Engineer: The target is UPF0235 protein ENS08_13500 from Chloroflexota, or possibly one domain of it: MAKKEHRFVGGEGGAALAVRITPRARANEIVEVMDNGVVRIRLTASEKGDLNRALIEFLADVLGAPVDRLDIVAGETGREKLVSILDVDAAVVQQRLLNRMSG

The starting design is a 75-residue minibinder: MMELLKEKLREFEELVKRGASISILVRKLREIKKVARKLGKNIDEYVEFNVNIKPDPEGEEVQSIEFIVRIPEDQ

The predicted pose of the binder on its target:
């Protein structure tokens, strides 16, 4: 069993985010952005719909990036997902997420 | 093709054990995902992750991401 302690905020040439999804919400929103890069997100899509597509489209919109720069690289079937984001600074990712969080 | 998947999973496990950066780990995961899909498999069958907050034995609370790697074996 392998174990790694890392912040999920990017590296050179990209960022990685751990997200926790609440499906079937009344609106798409970012609920919380933690210092380690974990993001709690509500999506209107259901688990039976295309939750993964909804997540990618939402994050692409938030980050101002094309959807093809984002990929779910782990957790495709669960509510906790690891998202790879190409060609974006980690600081920009964090700032965009915080700006979108209306709470 | 299964042998390629196993090879890449072993590479990922070694990268995790060596403390490779998250950027390197995610790039390897993209590779693994592509190979798994060619086999009709979901990467979740082989890689799981958890985000944890743990007390460090050295007295500090550490947020960490743990990977669980499952490699199909013939044994």
């Amino acid at each position: 069993m392998a174990k790694k302690e890392h912040r999920f905020v990017g590296g050179e040439g990209g960022a990685a985010l751990a997200v926790r999804i609440t499906p079937r919400a009344r609106a798409n929103e970012i609920v919380e952005v933690m210092d380690n890069g974990v993001v709690r997100i509500r999506l209107t899509a259901s688990e039976k719909g295309d939750l993964n597509r909804a997540l990618i489209e939402f994050l692409a919109d938030v980050l101002g990036a094309p959807v093809d720069r984002l990929d779910i690289v782990a957790g495709e079937t669960g509510r906790e997902k690891l998202v790879s984001i190409l060609d974006v600074d980690a600081a920009v990712v964090q700032q965009r997420l915080l700006n979108r969080m209306s709470g | 093709m299964m042998e390629l998947l196993k090879e890449k999973l072993r590479e990922f496990e070694e990268l995790v054990k060596r403390g490779a950066s998250i950027s390197i780990l995610v790039r390897k995961l993209r590779e693994i995902k592509k190979v798994a899909r060619k086999l009709g498999k979901n990467i979740d069958e082989y890689v799981e992750f958890n985000v944890n907050i743990k007390p460090d034995p050295e007295g500090e609370e550490v947020q960490s991401i743990e990977f669980i790697v499952r490699i199909p074996e013939d044994q």

How does it sit?

Analyst: The binder's second helix lies across target Val73 and Ser84, with Lys33 and Arg37 reaching an acidic patch. The following loop meets target Gly75 to Thr77, and the binder's strands contact target Leu82 and the N-terminal stretch. The structures and binding changes alike come from a model's assessment of each variant, not from measurement.

Engineer: What does F67N do, in the binder's second strand?

Analyst: The mutant is predicted to bind much worse. Phe67 rests against target Leu82 and shares a backbone hydrogen bond with target Ala2. With asparagine, the model cannot place the binder reliably. A small polar amide is probably a poor cover for leucine.

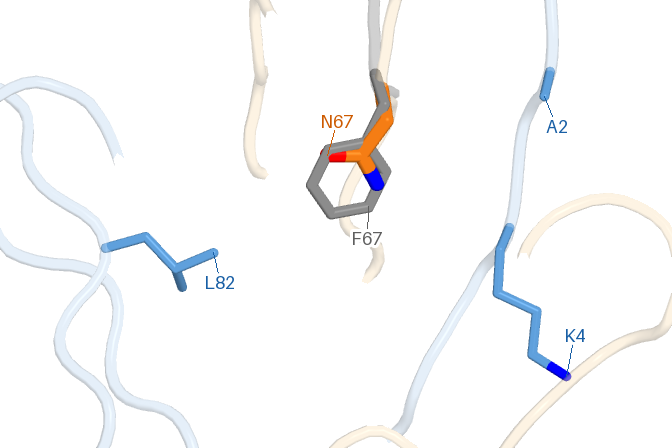
F67N near target Ala2, Lys4 and Leu82, with the old side chain gray, the new one orange and target residues blue. Each close-up shows one of several predicted models, with close polar atoms joined by dashes; the text goes by what most predictions agree on, which may be fewer bonds.

Engineer: And R30D, in the second helix?

Analyst: Predicted affinity is lower. Arg30 hydrogen-bonds to target Ser84 and leans on Leu86. Aspartate loses these contacts and puts a negative charge near target Asp71, which likely repels it.

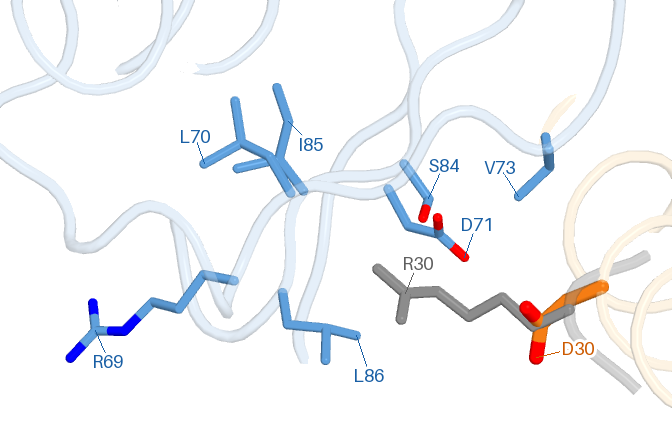
R30D with target Asp71, Ser84 and Leu86.

Engineer: What about D44T, in the loop after that helix?

Analyst: That swap is computed to be strongly unfavorable. Asp44 hydrogen-bonds to the backbone of target Gly75, Glu76 and Thr77, and to the Thr77 side chain. A carboxylate suits a loop's backbone NH groups, and threonine presumably cannot replace it. No dependable complex emerges.

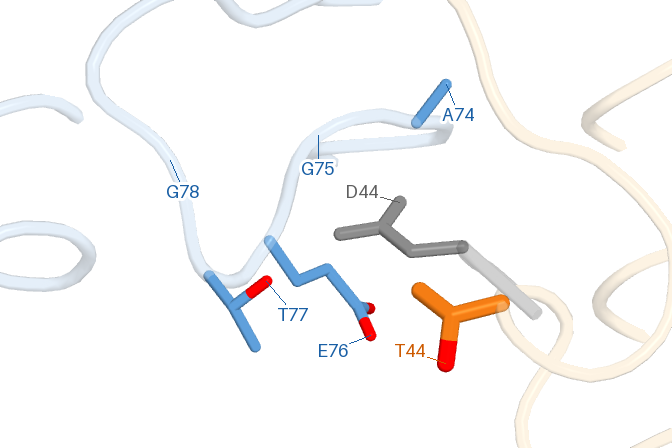
D44T beside target Gly75, Glu76 and Thr77.

Engineer: How do R37N and F49V fare together?

Analyst: The mutant is predicted to bind worse. Asn37 gives up arginine's salt bridge to target Glu76. In the first strand, Phe49 covers target Ala74, Glu80, Lys81 and Leu82, while the smaller valine reaches only Ala74 and Leu82. Binder Val51 gains contact with Glu80, but either loss could outweigh that.

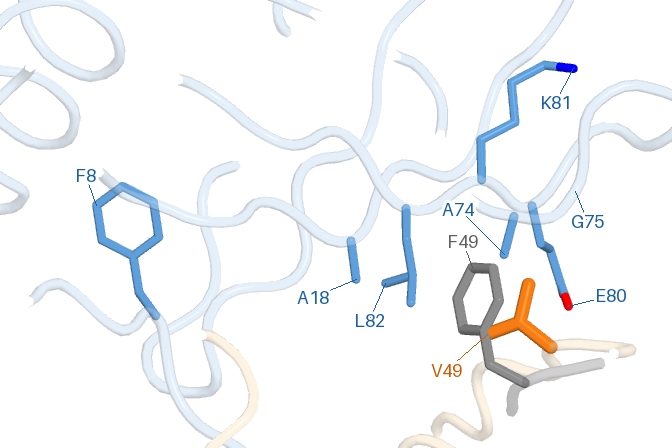
F49V with target Ala74, Glu80, Lys81 and Leu82.

Engineer: What happens with I22Y and F49G?

Analyst: Predicted affinity is far lower, and the binder's placement becomes uncertain. Ile22, in the second helix, sits against target His6 and Phe8, where tyrosine may be too bulky. Glycine removes the entire Phe49 side chain. Their effects cannot be separated.

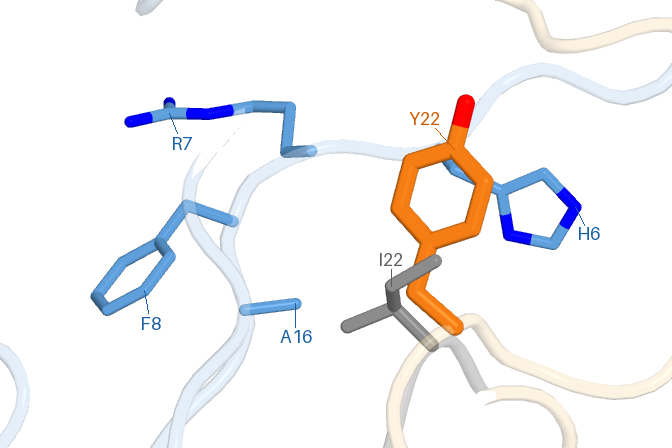
I22Y near target His6 and Phe8.

Engineer: And L29G with I43V?

Analyst: This pair is computed to be very unfavorable. Binder Leu29 and Ile43 both press against target Val73, and Ile43 also meets Glu76. The smaller replacements only graze those partners, suggesting lost hydrophobic cover. Glycine may also weaken the helix.

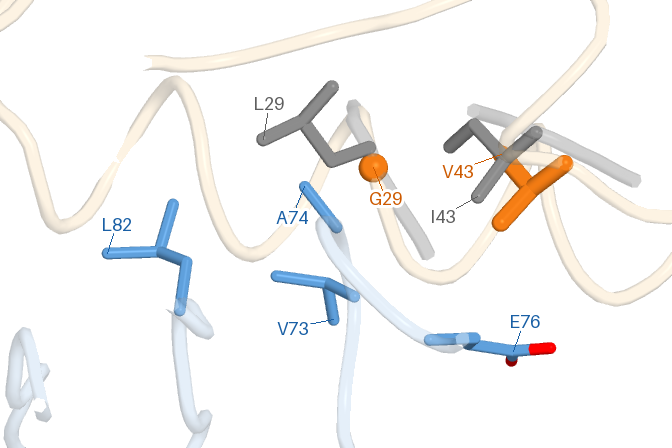
L29G and I43V around target Val73 and Glu76.

Engineer: What does D44L with K54Q give?

Analyst: It is predicted to bind far worse, with no trustworthy arrangement of the chains. Glutamine removes a positive charge that lies near target Lys3, but leucine cannot make Asp44's side-chain hydrogen bonds. Given D44T, I suspect the missing aspartate.

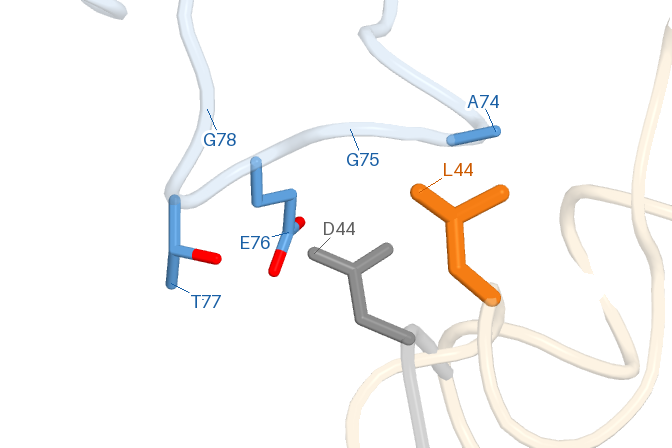
D44L beside target Gly75, Glu76 and Thr77.

Engineer: How about A20V and N42T, both in loops?

Analyst: Predicted affinity is higher, and this mutant replaces the starting design as the running best. Ala20 makes backbone hydrogen bonds to target Lys4 and His6, whereas valine just brushes His6. Thr42 trades asparagine's hydrogen bond to target Glu76 for a faint touch. These contacts do not explain the gain.

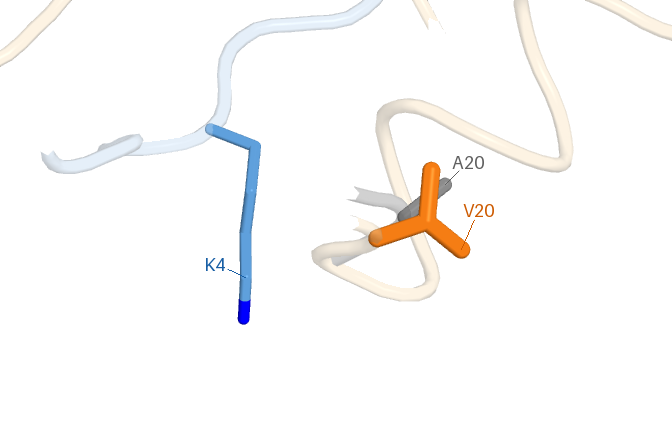
A20V near target Lys4.

Engineer: What does S21D do on top of that?

Analyst: The swap is computed to be favorable and joins the running best. Ser21, just before the second helix, has no lasting target contact, and aspartate only skims target Gly10 and Gly11. But the binder repositions: Arg27 reaches target Leu86 and the Gly13 backbone, and Arg30 meets Asp71, while Val26 leaves Ala16 and Leu82. The benefit may come from this new seating.

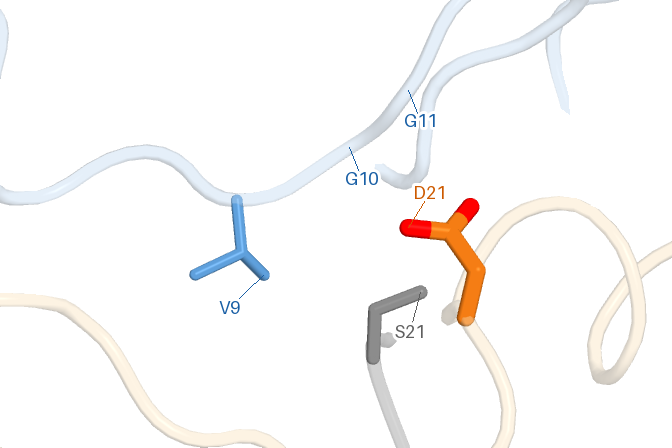
S21D with target Val9, Gly10 and Gly11.

Engineer: And K33R with E61S?

Analyst: The mutant is predicted to bind worse than the running best. Arg33 keeps lysine's salt bridges to target Asp71 and Glu76 and its hydrogen bond to the Ile72 backbone, but fits less snugly against Asp71. Ser61, in the second strand, loses glutamate's salt bridge to target Arg7. Either could matter.

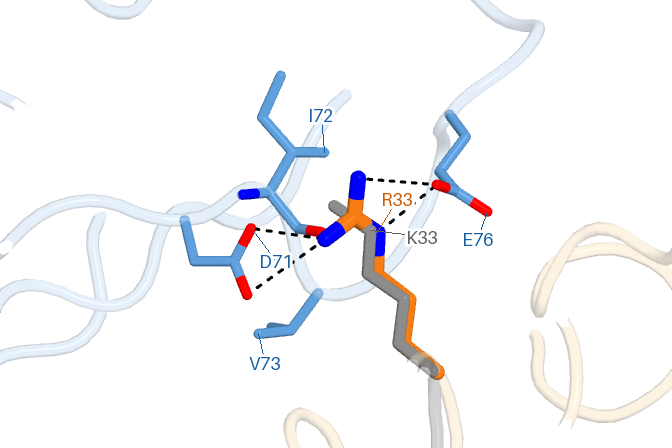
K33R with target Asp71, Ile72 and Glu76.

Engineer: What about V26N, in the second helix?

Analyst: Predicted affinity is lower. Val26 contacts target Val73 and Ser84. Asparagine hydrogen-bonds to Ser84 and the Ala15 backbone but lets go of Val73. The new bonds probably do not repay burying a polar group on a largely hydrophobic surface.

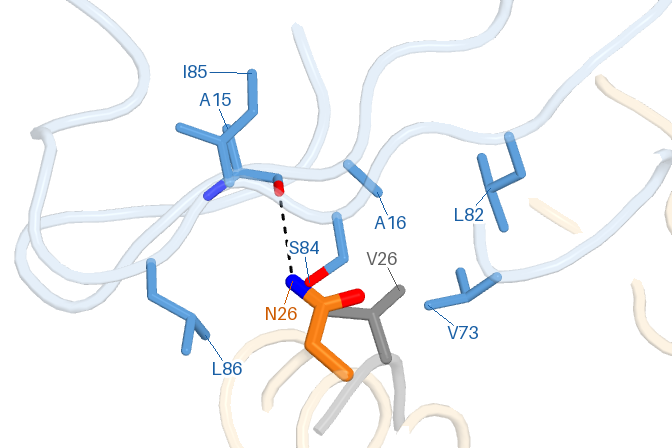
V26N among target Ala15, Val73 and Ser84.

Engineer: How do D21Q and F49L come out?

Analyst: Together they are computed to be unfavorable. Gln21 lies lightly against target Lys4 instead of Gly10 and Gly11, and Leu49 misses Phe49's contact with target Glu80. The binder also moves, losing the Arg27 and Arg30 contacts that arrive with Asp21.

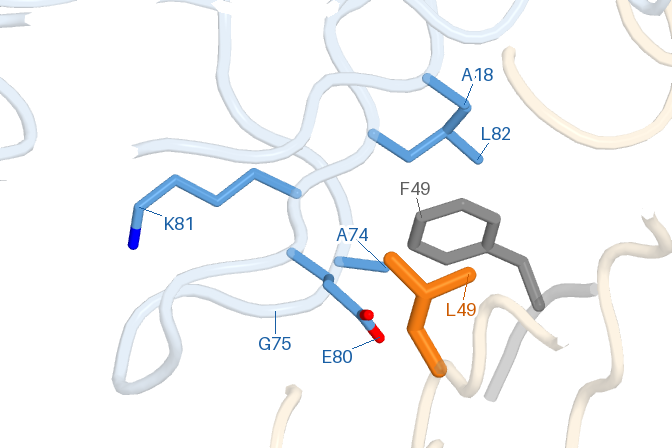
F49L with target Ala74, Glu80, Lys81 and Leu82.

Engineer: And D21S with I65L?

Analyst: This mutant is predicted to bind worse. Ser21 drifts toward target Lys4. In the second strand, Ile65 touches target Val9 and Leu82, whereas leucine meets His6 and pairs with the Lys4 backbone. The same arginine contacts vanish again, suggesting that Asp21 sets the seating, though I65L may contribute.

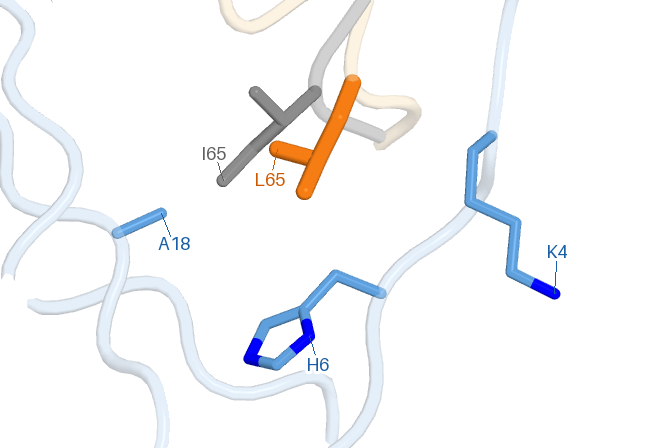
I65L near target Lys4 and His6, with the old binder laid onto the new pose.

Engineer: What comes of S23M and V26L, both in the second helix?

Analyst: Predicted affinity is higher, so both enter the running best. Ser23 touches only target Gly14, while methionine stretches along Gly11, Glu12, Gly14 and Ala15. Leu26 leaves target Val73, keeps Ser84 and adds Ala16 and Leu82. Binder Asp21 also gains a hydrogen bond to the Glu12 backbone, although Arg27 loses its hold. Larger nonpolar side chains plausibly fill this area better, but neither swap is isolated.

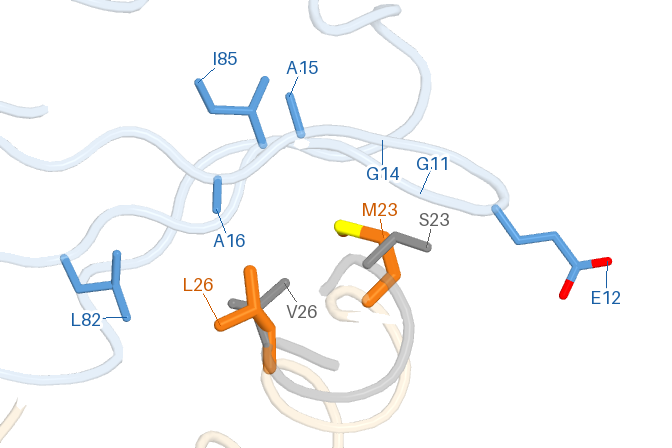
S23M and V26L with target Gly11, Glu12, Gly14, Ala15, Ala16 and Leu82.

Engineer: What about F49D and Q63L?

Analyst: The mutant is predicted to bind much worse, and the model finds no convincing complex. Aspartate puts a charge where Phe49 covers target Ala74 and Leu82. Gln63, in the second strand, pairs with the target Arg7 backbone, contacts Phe8 and Val9, and hydrogen-bonds to the Gly37 backbone. Leucine lacks the amide for that last bond, so both swaps are suspect.

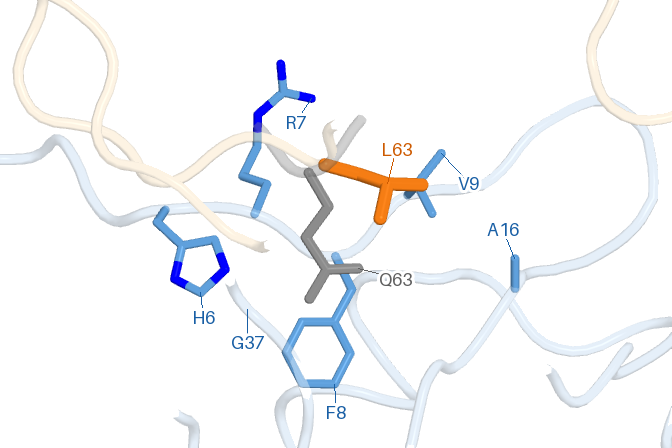
Q63L near target Arg7, Phe8, Val9 and Gly37, with the variant laid onto the earlier design's pose.

Engineer: And E61M with S64A, in that same strand?

Analyst: They are computed to be favorable and are carried forward. In the running best, Glu61 lies against target His6 and pairs with the Arg7 backbone, and methionine does the same. Neither Ser64 nor Ala64 holds onto the target. Binder Gln63 gains contact with His6, but the contacts offer little explanation.

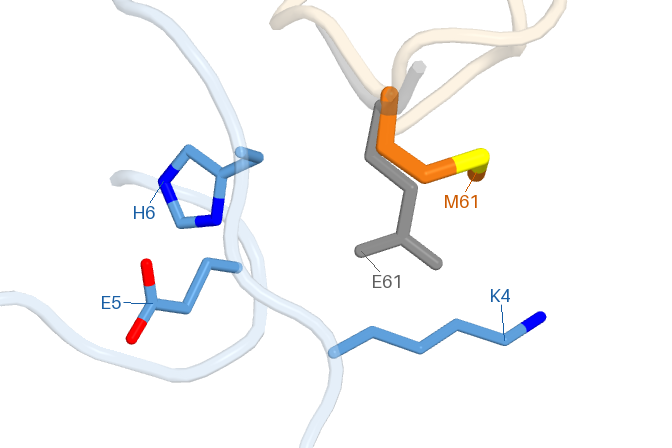
E61M beside target Lys4, Glu5 and His6.

Engineer: Which design is best overall?

Analyst: That one, carrying A20V, S21D, S23M, V26L, N42T, E61M and S64A. It is predicted to bind far better than the start, with a confidently modelled interface: MMELLKEKLREFEELVKRGVDIMILLRKLREIKKVARKLGKTIDEYVEFNVNIKPDPEGEMVQAIEFIVRIPEDQ

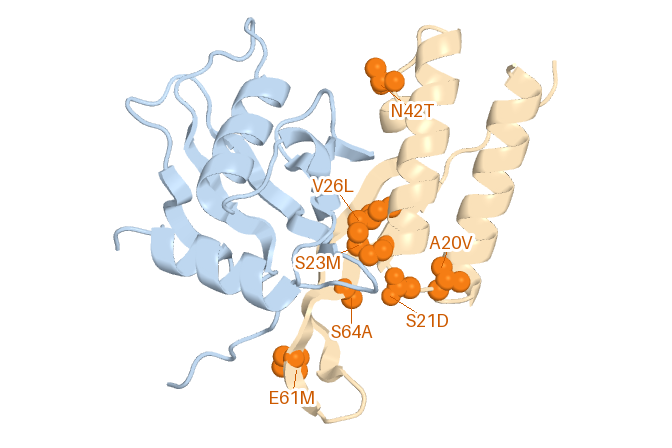
The whole final complex, with the target pale blue, the binder pale orange and side chains that differ from the start as orange spheres.

Engineer: So what does this target want from a binder?

Analyst: The predictions favor substantial hydrophobic side chains over the target's strands: Leu26, Phe49, Ile65 and Phe67 around target Leu82, and Leu29 on Val73. They favor Asp44 for gripping the target's Gly75 to Thr77 loop, and positive residues at binder positions 30, 33 and 37 facing Asp71 and Glu76. Along the target's glycine-rich loop they favor Asp21 and Met23, with Met61 and Gln63 pairing with the Arg7 backbone nearby.

The clearest things to avoid, coming from single swaps, are a polar amide at binder position 26 or 67, a negative charge at 30 and loss of Asp44. Paired swaps argue more tentatively against shrinking Leu29, Ile43 or Phe49, or replacing Asp21.